A helical minibinder against a SnoaL-like protein

The surface that the binder covered on its target, a SnoaL-like protein from Pseudomonadota, was formed by strands and their neighboring loops and helices. It was rich in aromatic and aliphatic side chains, with acidic residues among them.

Target sequence: MPNQDTLEQISDRQHIADLLYRSLRCTDEKHIDELQNCYTEELVIDFGEVKPPQQLAAKDLAAWARRAYALVKTQHMMFNVEITLDGDHASSLSCGHALHQRTDTGDFWHIYPRYEFGYSRTENGWRISRIKMTPVFEEGNPALLDEAWAATPTGSDTQ

Starting binder, 64 residues: MEEDADEEFLEDMEEFIKKFFKNNPRFVERYMKILKKVREKAGDSEELEESLFFLYLQIILEFL

The predicted pose of the binder on its target:
């Protein structure tokens, strides 16, 4: 017999899964204010053994996404999602496909990392509170985002 | 003093790129080029530190 979750645990798993998928949709649809609300106000970037973890304001993540994807369409897909609950905290393991294509040229860059996310229950529900990404596979033009960033008009034209 | 801290930030970022992308040499080459441009364009330590922070974000979020 498989283990039986309580109703609360089933609900938590569903809310966490919906939150994760919503963050990906918000990224791809460029709904950046909604994307920001998928995170705690401050979150942890976990670099594993490479360097100590670092705190990031969700508003800074949102500001980056707004600028980085101006000329780039994306589609993020998450697979093999395993969620572990621990009271008011949770984590998930998954692998992903992140497709990137320049809207003006059609050039592409596709990446296939592994992810670990941390989640915290807040007064407003579950939020993503930690991100760890491990690069695995890639294809296409690895300079795509730099080229798109350089081609993106700035808000100022002063020299 | 300020230039000593700048050099430590740059060396730390170089080591991060090499470790984080140890199995992806195309990314190492790409981000080392970006790091060189950041070093050349930063006018003071505060600007350098901010630029390196956003480079970390670019690296993480490119895969997100």
């Amino acid at each position: 017999m498989p283990n039986q979750d309580t109703l609360e645990q089933i609900s938590d798993r569903q809310h966490i899964a919906d939150l994760l998928y919503r963050s990906l949709r918000c990224t791809d649809e460029k709904h950046i204010d909604e994307l920001q609300n998928c995170y705690t106000e401050e979150l942890v970037i976990d670099f594993g053994e490479v360097k100590p973890p670092q705190q990031l304001a969700a508003k800074d993540l949102a500001a980056w996404a707004r600028r980085a994807y101006a000329l780039v369409k994306t589609q993020h897909m998450m697979f093999n999602v395993e969620i572990t609950l621990d009271g008011d905290h949770a984590s998930s393991l998954s692998c992903g496909h992140a497709l990137h294509q320049r809207t003006d040229t059609g050039d592409f860059w596709h990446i296939y990392p592994r992810y670990e996310f941390g989640y915290s229950r807040t007064e407003n529900g579950w939020r993503i509170s930690r991100i760890k990404m491990t690069p695995v596979f890639e294809e296409g033009n690895p300079a795509l985002l730099d080229e798109a960033w350089a081609a993106t008009p700035t808000g100022s034209d002063t020299q | 003093m300020e230039e000593d801290a700048d050099e430590e930030f740059l060396e730390d970022m170089e080591e991060f790129i090499k470790k984080f992308f140890k199995n992806n040499p195309r990314f190492v080459e790409r981000y080392m080029k970006i790091l060189k441009k950041v070093r050349e364009k930063a006018g003071d330590s505060e600007e350098l530190e901010e630029s390196l922070f956003f480079l970390y974000l670019q690296i993480i979020l490119e895969f997100l």

The starting binder's first helix lay against target Phe47, Val50 and Lys51, and its second ran past target Pro142 and Asp146. Its third helix met target Trp64 and ended in a short tail, Phe63 and Leu64, that rested on the strands. All structures and binding effects described here were computed and would need confirmation by experiment.

The first step combined Phe21Leu and Phe63Met, and with these mutations the binder's affinity was predicted to fall. Binder Phe21 had touched target Pro135, while Phe63 had lain against target Ile111, Pro113, Met133 and Pro135. Both replacements kept hydrophobic character but gave up a flat ring, which may have loosened the fit. The variant could not be placed reliably, and the starting design remained the current lead.

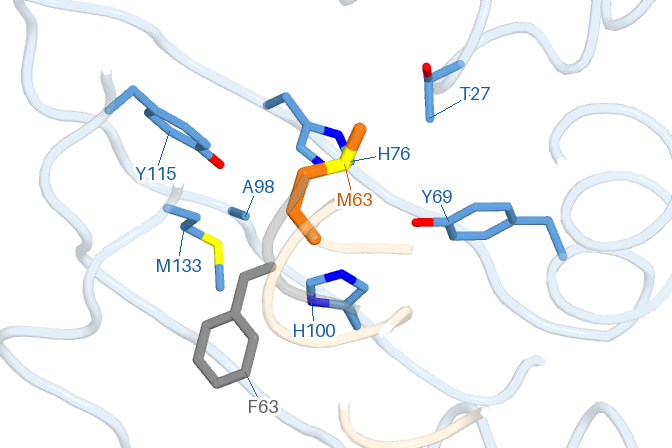
Phe63Met near target Tyr69, His76 and Tyr115, with the old side chain in gray, the new one in orange and target residues in blue. Dashes in these pictures mark polar contacts in a single prediction; some don't hold up in repeat predictions, and the text doesn't count them.

Ile34Leu with Phe63Arg, assessed in the second step, gave a loss in computed affinity. Binder Ile34 had rested against target Asp146, and the arginine put a charge where a ring had met nonpolar residues. No dependable binding mode emerged to show which mutation mattered.

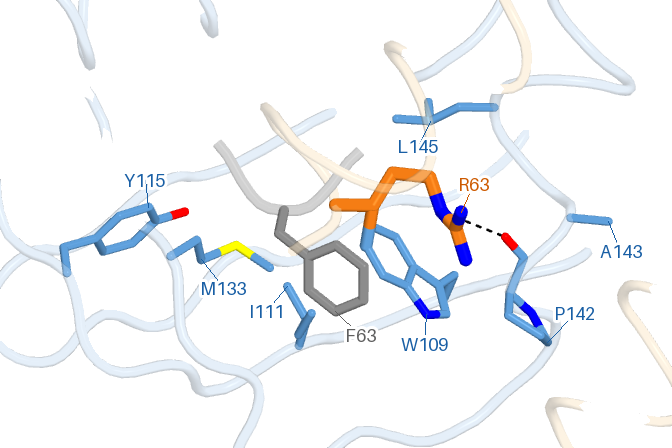
Phe63Arg among target Trp109, Ile111, Tyr115 and Met133.

The third step, Ile60Val, Phe63Arg and Leu64Ile, appeared to hurt predicted binding. Binder Ile60 had contacted target Ile45 and Phe47, and Leu64 had contacted target Phe117 and Ile131. Shortening one side chain, charging another and moving the branch of a third may have disturbed this hydrophobic packing, though the modelled complex was too uncertain to tell.

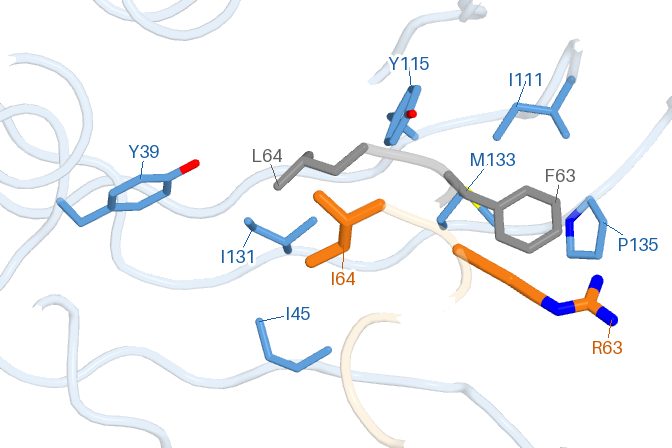
Phe63Arg and Leu64Ile with target Ile45, Ile111, Ile131 and Met133.

In the fourth step, the Arg30Ile, Phe54Val and Leu64Tyr variant was predicted to associate less readily than the current lead. Binder Arg30 had donated a hydrogen bond to the backbone of target Pro142, which an isoleucine side chain cannot do. Phe54 had no stable target contact, and tyrosine added bulk to the tail. The variant's position was unresolved.

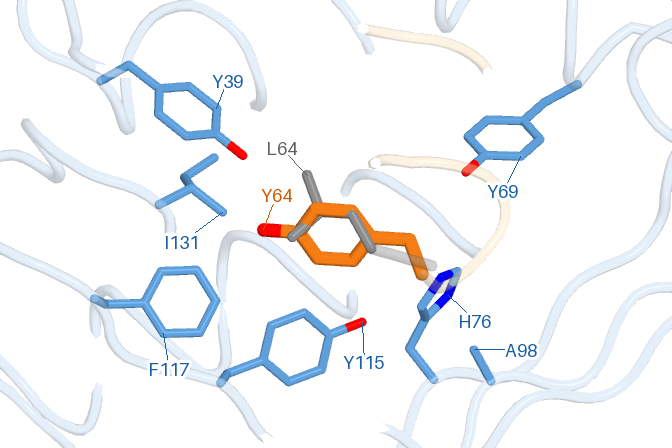
Leu64Tyr near target His76, Tyr115, Phe117 and Ile131.

With Asn23Asp and Tyr31Lys, the fifth step, affinity was expected to rise. Neither binder position had held a steady contact with the target, and Asp23 still made none, but Lys31 formed a salt bridge with target Asp146. Binder Arg30 traded its hydrogen bond to target Pro142 for a salt bridge with target Glu147, and Asn24 replaced Phe27 against target Glu138. Positive charge facing an acidic helix was a plausible source of the gain, although neither mutation was tested alone. Both were carried forward.

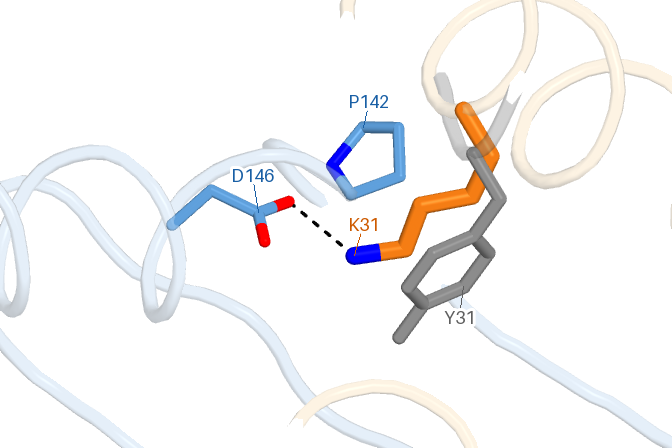
Tyr31Lys beside target Pro142 and Asp146.

The sixth step paired Gln58His with Phe63Arg and gave a large gain in computed affinity. Binder Gln58 had by then been resting on target Trp149. His58 kept that contact, added target Leu145 and hydrogen-bonded to target Trp64 and Asp146, as suits a ring that can both pack and make polar bonds. Arg63 left the hydrophobic site of Phe63 to lie against target Trp109 and form a salt bridge with target Glu138.

The binder also shifted: its Phe16 left the target, its Ile34 reached target Trp149 and its Arg30 paired with target Asp146. Since Phe63Arg had appeared in two variants predicted to bind more weakly, its value probably depended on the surrounding residues. This design became the current lead.

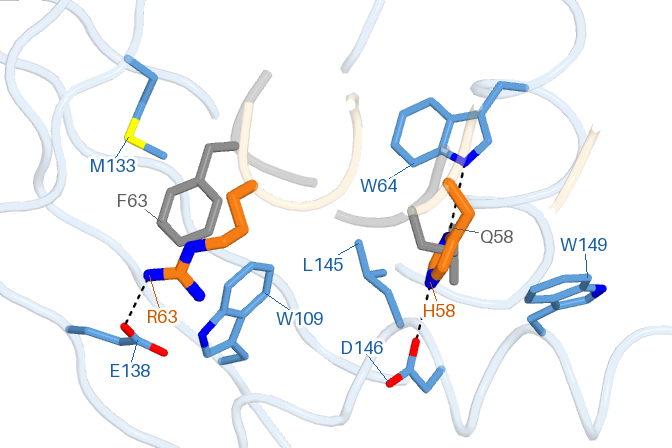
Gln58His and Phe63Arg with target Trp64, Trp109, Glu138, Asp146 and Trp149.

Tyr56Phe with Arg63Leu, the seventh step, seemed to hurt predicted binding greatly. Without its hydroxyl, binder residue 56 still touched target Gln54 but lost the hydrogen bond to it. Leu63 gave up target Trp109 and Glu138 for Ile111, Met133 and Pro135, much as Phe63 had sat, and the binder moved so that its Phe16 regained the target. The restored hydrophobic contacts apparently did not make up for the interactions lost. The current lead was kept.

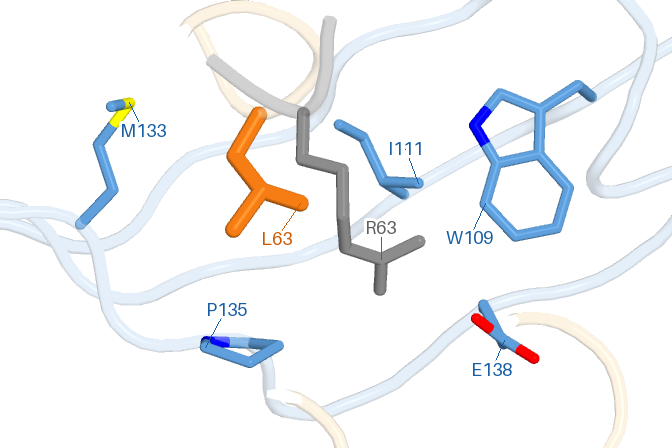
Arg63Leu with target Trp109, Ile111, Met133, Pro135 and Glu138.

The eighth step's variant, Phe20Met with His58Ile, was predicted to associate far less readily than the current lead. Binder Phe20 had lain on target Phe47 and Lys51, and isoleucine could not reproduce the hydrogen bonds of His58. Either loss might explain why no convincing complex was found.

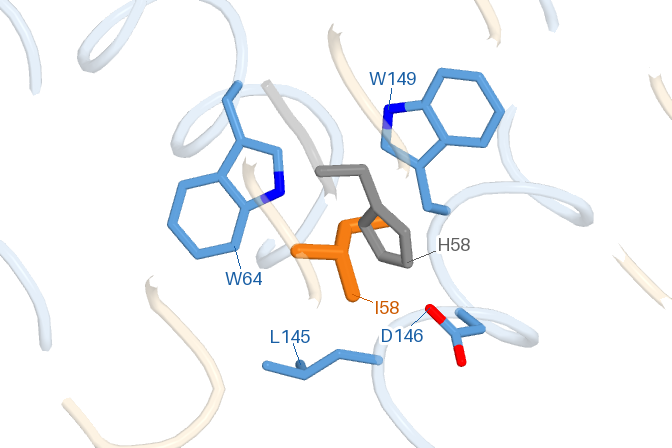
His58Ile near target Trp64, Leu145, Asp146 and Trp149.

When the binder carried His58Lys, Leu61Ile and Arg63Asn in the ninth step, its expected affinity fell sharply. Lysine lacked the histidine ring, and asparagine was short and uncharged where arginine had paired with target Glu138. Binder Leu61 had nestled among target Ile45, Leu56, Leu61 and Trp64, where a different branching might fit poorly. Without a trustworthy structure, these effects could not be separated.

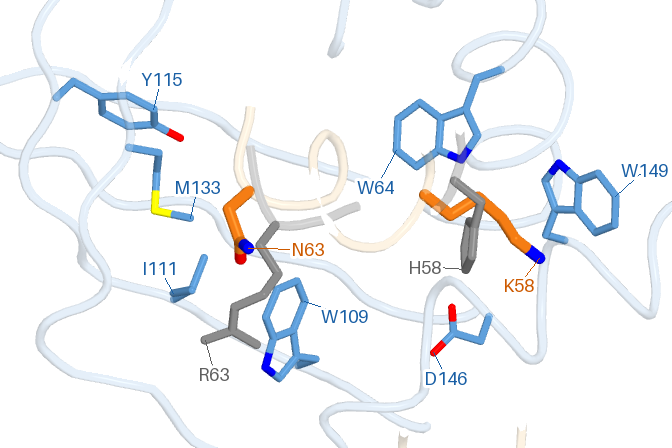
Arg63Asn and His58Lys with target Trp64, Trp109, Asp146 and Trp149.

Arg30Ala with Leu64Gly, the tenth step, showed a large loss in computed affinity. The mutations removed the charge that had paired with target Asp146 and the leucine side chain that, in the current lead, rested on target Ile45, Ile131 and Met133. Two separate anchors were probably weakened, and the binder found no well-defined position.

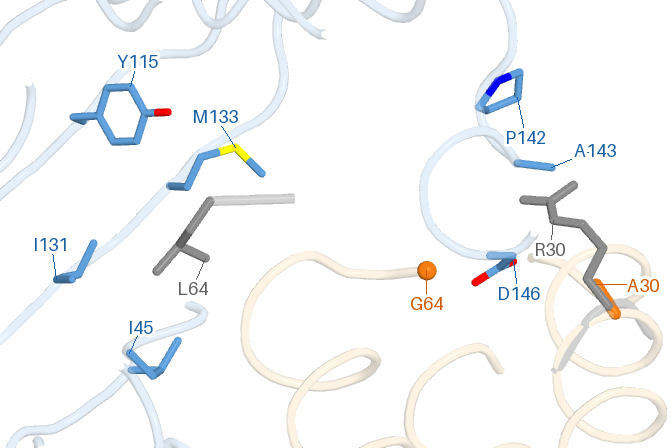
Leu64Gly and Arg30Ala laid onto the earlier design's pose, with target Ile45, Ile131, Met133 and Asp146.

In the eleventh step, Arg63Lys and Leu64Tyr appeared very harmful to predicted binding. Lysine kept the charge but lacked the flat guanidinium group that suits a neighbor such as target Trp109, and tyrosine may have been too large for the leucine's site. The modelled arrangement was too doubtful to support either explanation.

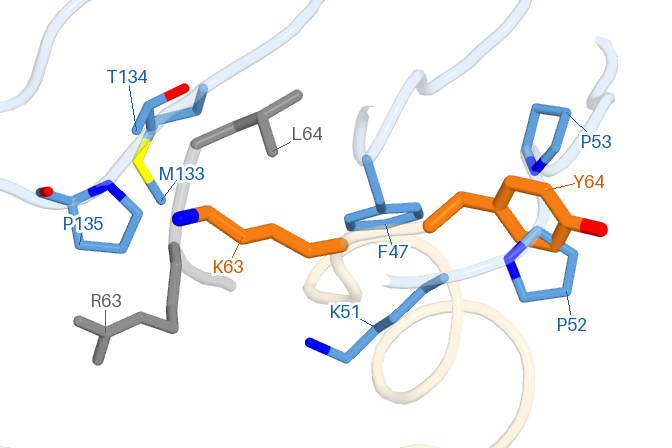
Leu64Tyr and Arg63Lys laid onto the earlier design's pose, with target Phe47, Lys51, Met133 and Pro135.

The Phe53Tyr and Glu62Asp variant of the twelfth step was predicted to associate much less readily than the current lead. Binder Phe53 had touched target Asp60, and binder Glu62 had sat near the like charge of target Asp146, a repulsion that aspartate need not relieve. The variant could not be positioned with confidence, and the earlier contacts did not explain so large an effect.

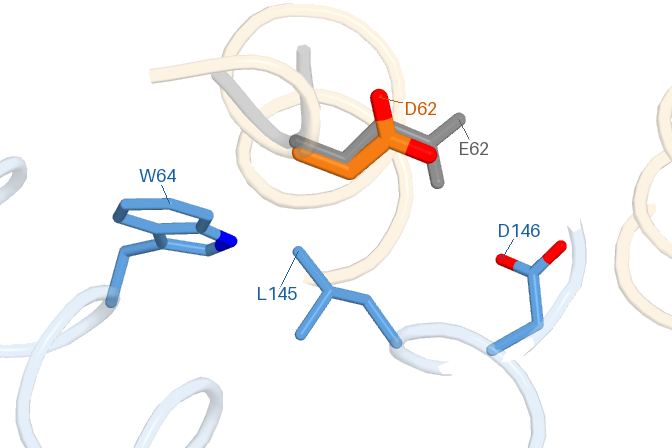
Glu62Asp near target Trp64, Leu145 and Asp146.

With Phe54Met, Glu62Asp and Leu64Gln in the thirteenth step, affinity was expected to drop steeply. Binder Phe54 had come to lie against target Trp64, Arg67 and Trp149, and methionine removed that ring. Residue 62 stayed acidic, while glutamine offered a polar amide to the nonpolar site of Leu64, a likely mismatch. No reliable complex was obtained.

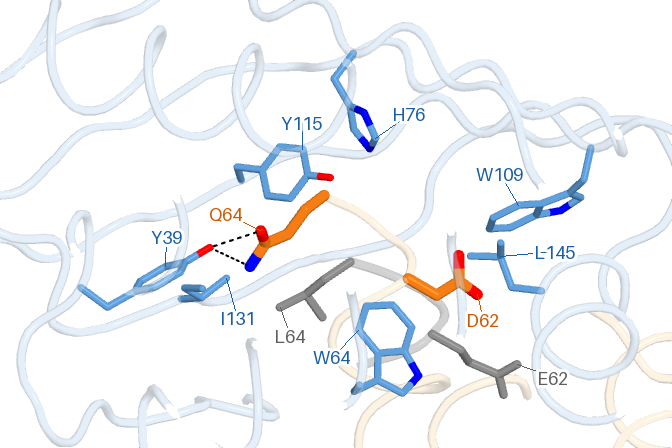
Leu64Gln and Glu62Asp with target Trp64, Tyr115, Ile131 and Leu145.

The fourteenth step, Ser51Trp with Leu55Lys, gave a large loss in computed affinity. Binder Ser51 had only grazed target Trp149, and Leu55 had rested against it. Added bulk and charge beside that ring may have disrupted the fit, but the variant's placement remained uncertain.

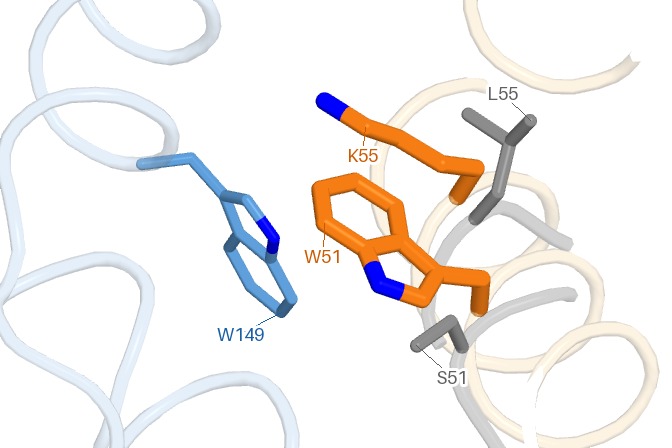
Leu55Lys and Ser51Trp beside target Trp149.

Ile60Val with Leu64Glu, the fifteenth step, seemed to damage predicted binding severely. Valine shortened a side chain that had reached target Phe47, Gln54 and Leu56. Glutamate brought a charge to the tail's hydrophobic site, which would probably be costly to bury. No credible binding mode was found.

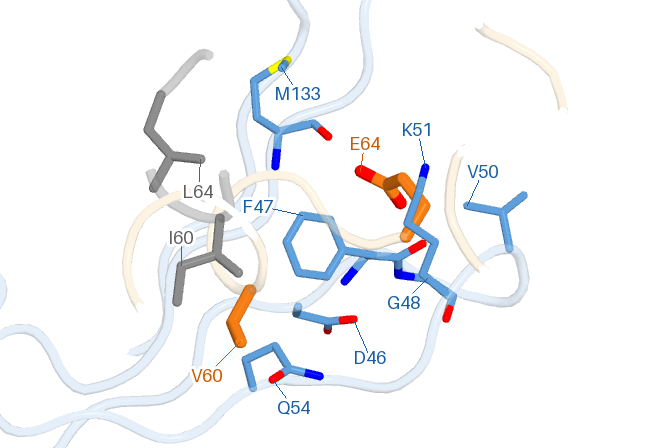
Leu64Glu and Ile60Val laid onto the earlier design's pose, with target Phe47, Lys51, Gln54 and Met133.

In the sixteenth step, the Arg30Leu and Leu64Val variant was predicted to associate far less readily than the current lead, which was again retained. Leucine could not form the salt bridge to target Asp146, and valine may have been too short to span target Ile45, Ile131 and Met133. The complex was too poorly defined to distinguish these causes.

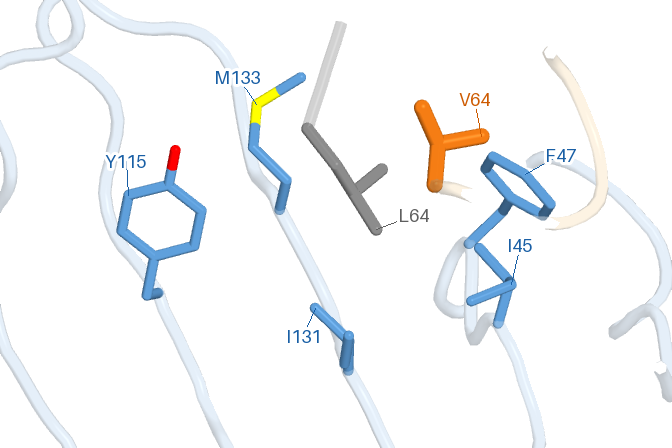
Leu64Val laid onto the earlier design's pose, with target Ile45, Tyr115, Ile131 and Met133.

When the binder carried Ile34Leu, Val38Thr and Phe54Met in the seventeenth step, its predicted affinity rose. Leu34 kept the contacts with target Asp146 and Trp149 and added Ala150. Met54 retained only target Trp149, and Thr38, like the valine, made no lasting contact. Binder Lys31 gained packing against target Asp146, while Leu55 left target Trp149 and Ile60 left target Phe47 and Leu56. A better fit along the target helix might account for the gain, but the contacts were mixed and no mutation was isolated. All three were kept.

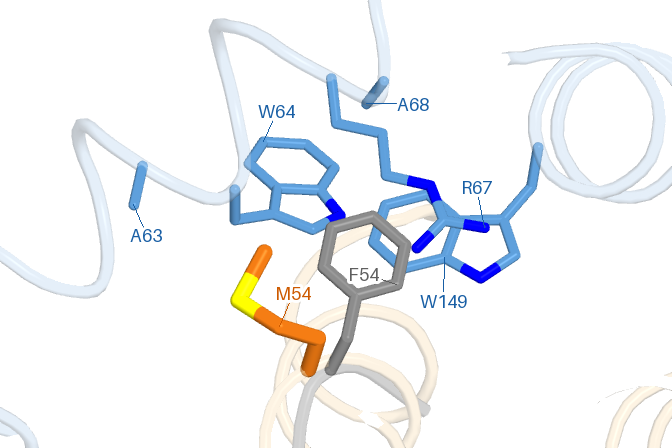
Phe54Met with target Trp64, Arg67 and Trp149.

That design was the best overall, with a confidently modelled interface and a predicted affinity far above that of the start. It carried Asn23Asp, Tyr31Lys, Ile34Leu, Val38Thr, Phe54Met, Gln58His and Phe63Arg.

Final binder: MEEDADEEFLEDMEEFIKKFFKDNPRFVERKMKLLKKTREKAGDSEELEESLFMLYLHIILERL

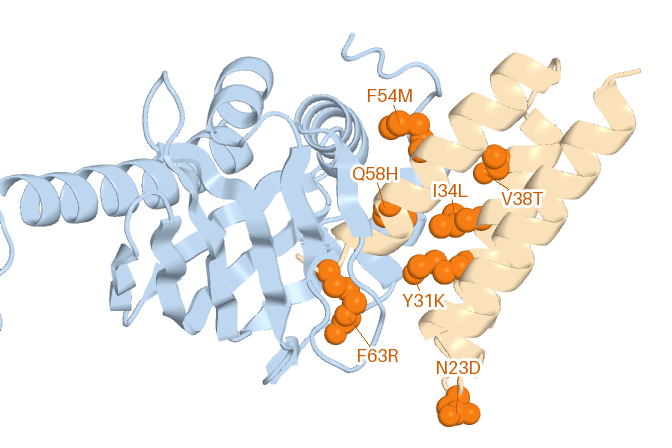
The whole final complex, with the target in pale blue, the binder in pale orange and side chains that differ from the start as orange spheres.

For this target, the predictions favored positive charge at binder positions 30 and 31, facing target Asp146, and arginine at 63, meeting target Trp109 and Glu138. They favored histidine at 58, bonded to target Trp64 and Asp146, and tyrosine at 56, bonded to target Gln54. Nonpolar support came from binder Phe20 on target Phe47, Leu34 and Met54 on target Trp149, Leu61 beside target Ile45 and Trp64, and Leu64 on target Ile45, Ile131 and Met133.

The predictions disfavored variants that removed the charge at binder position 30, replaced His58 or Arg63 once both were present, shortened Ile60 or Glu62, or put bulk and charge at 51 and 55. Every replacement of Leu64, whether smaller, larger, differently branched or polar, came with weaker predicted binding. Because mutations were always combined, these preferences applied to sets of residues: Ile34Leu, Phe54Met and Phe63Arg each appeared in both favored and disfavored designs.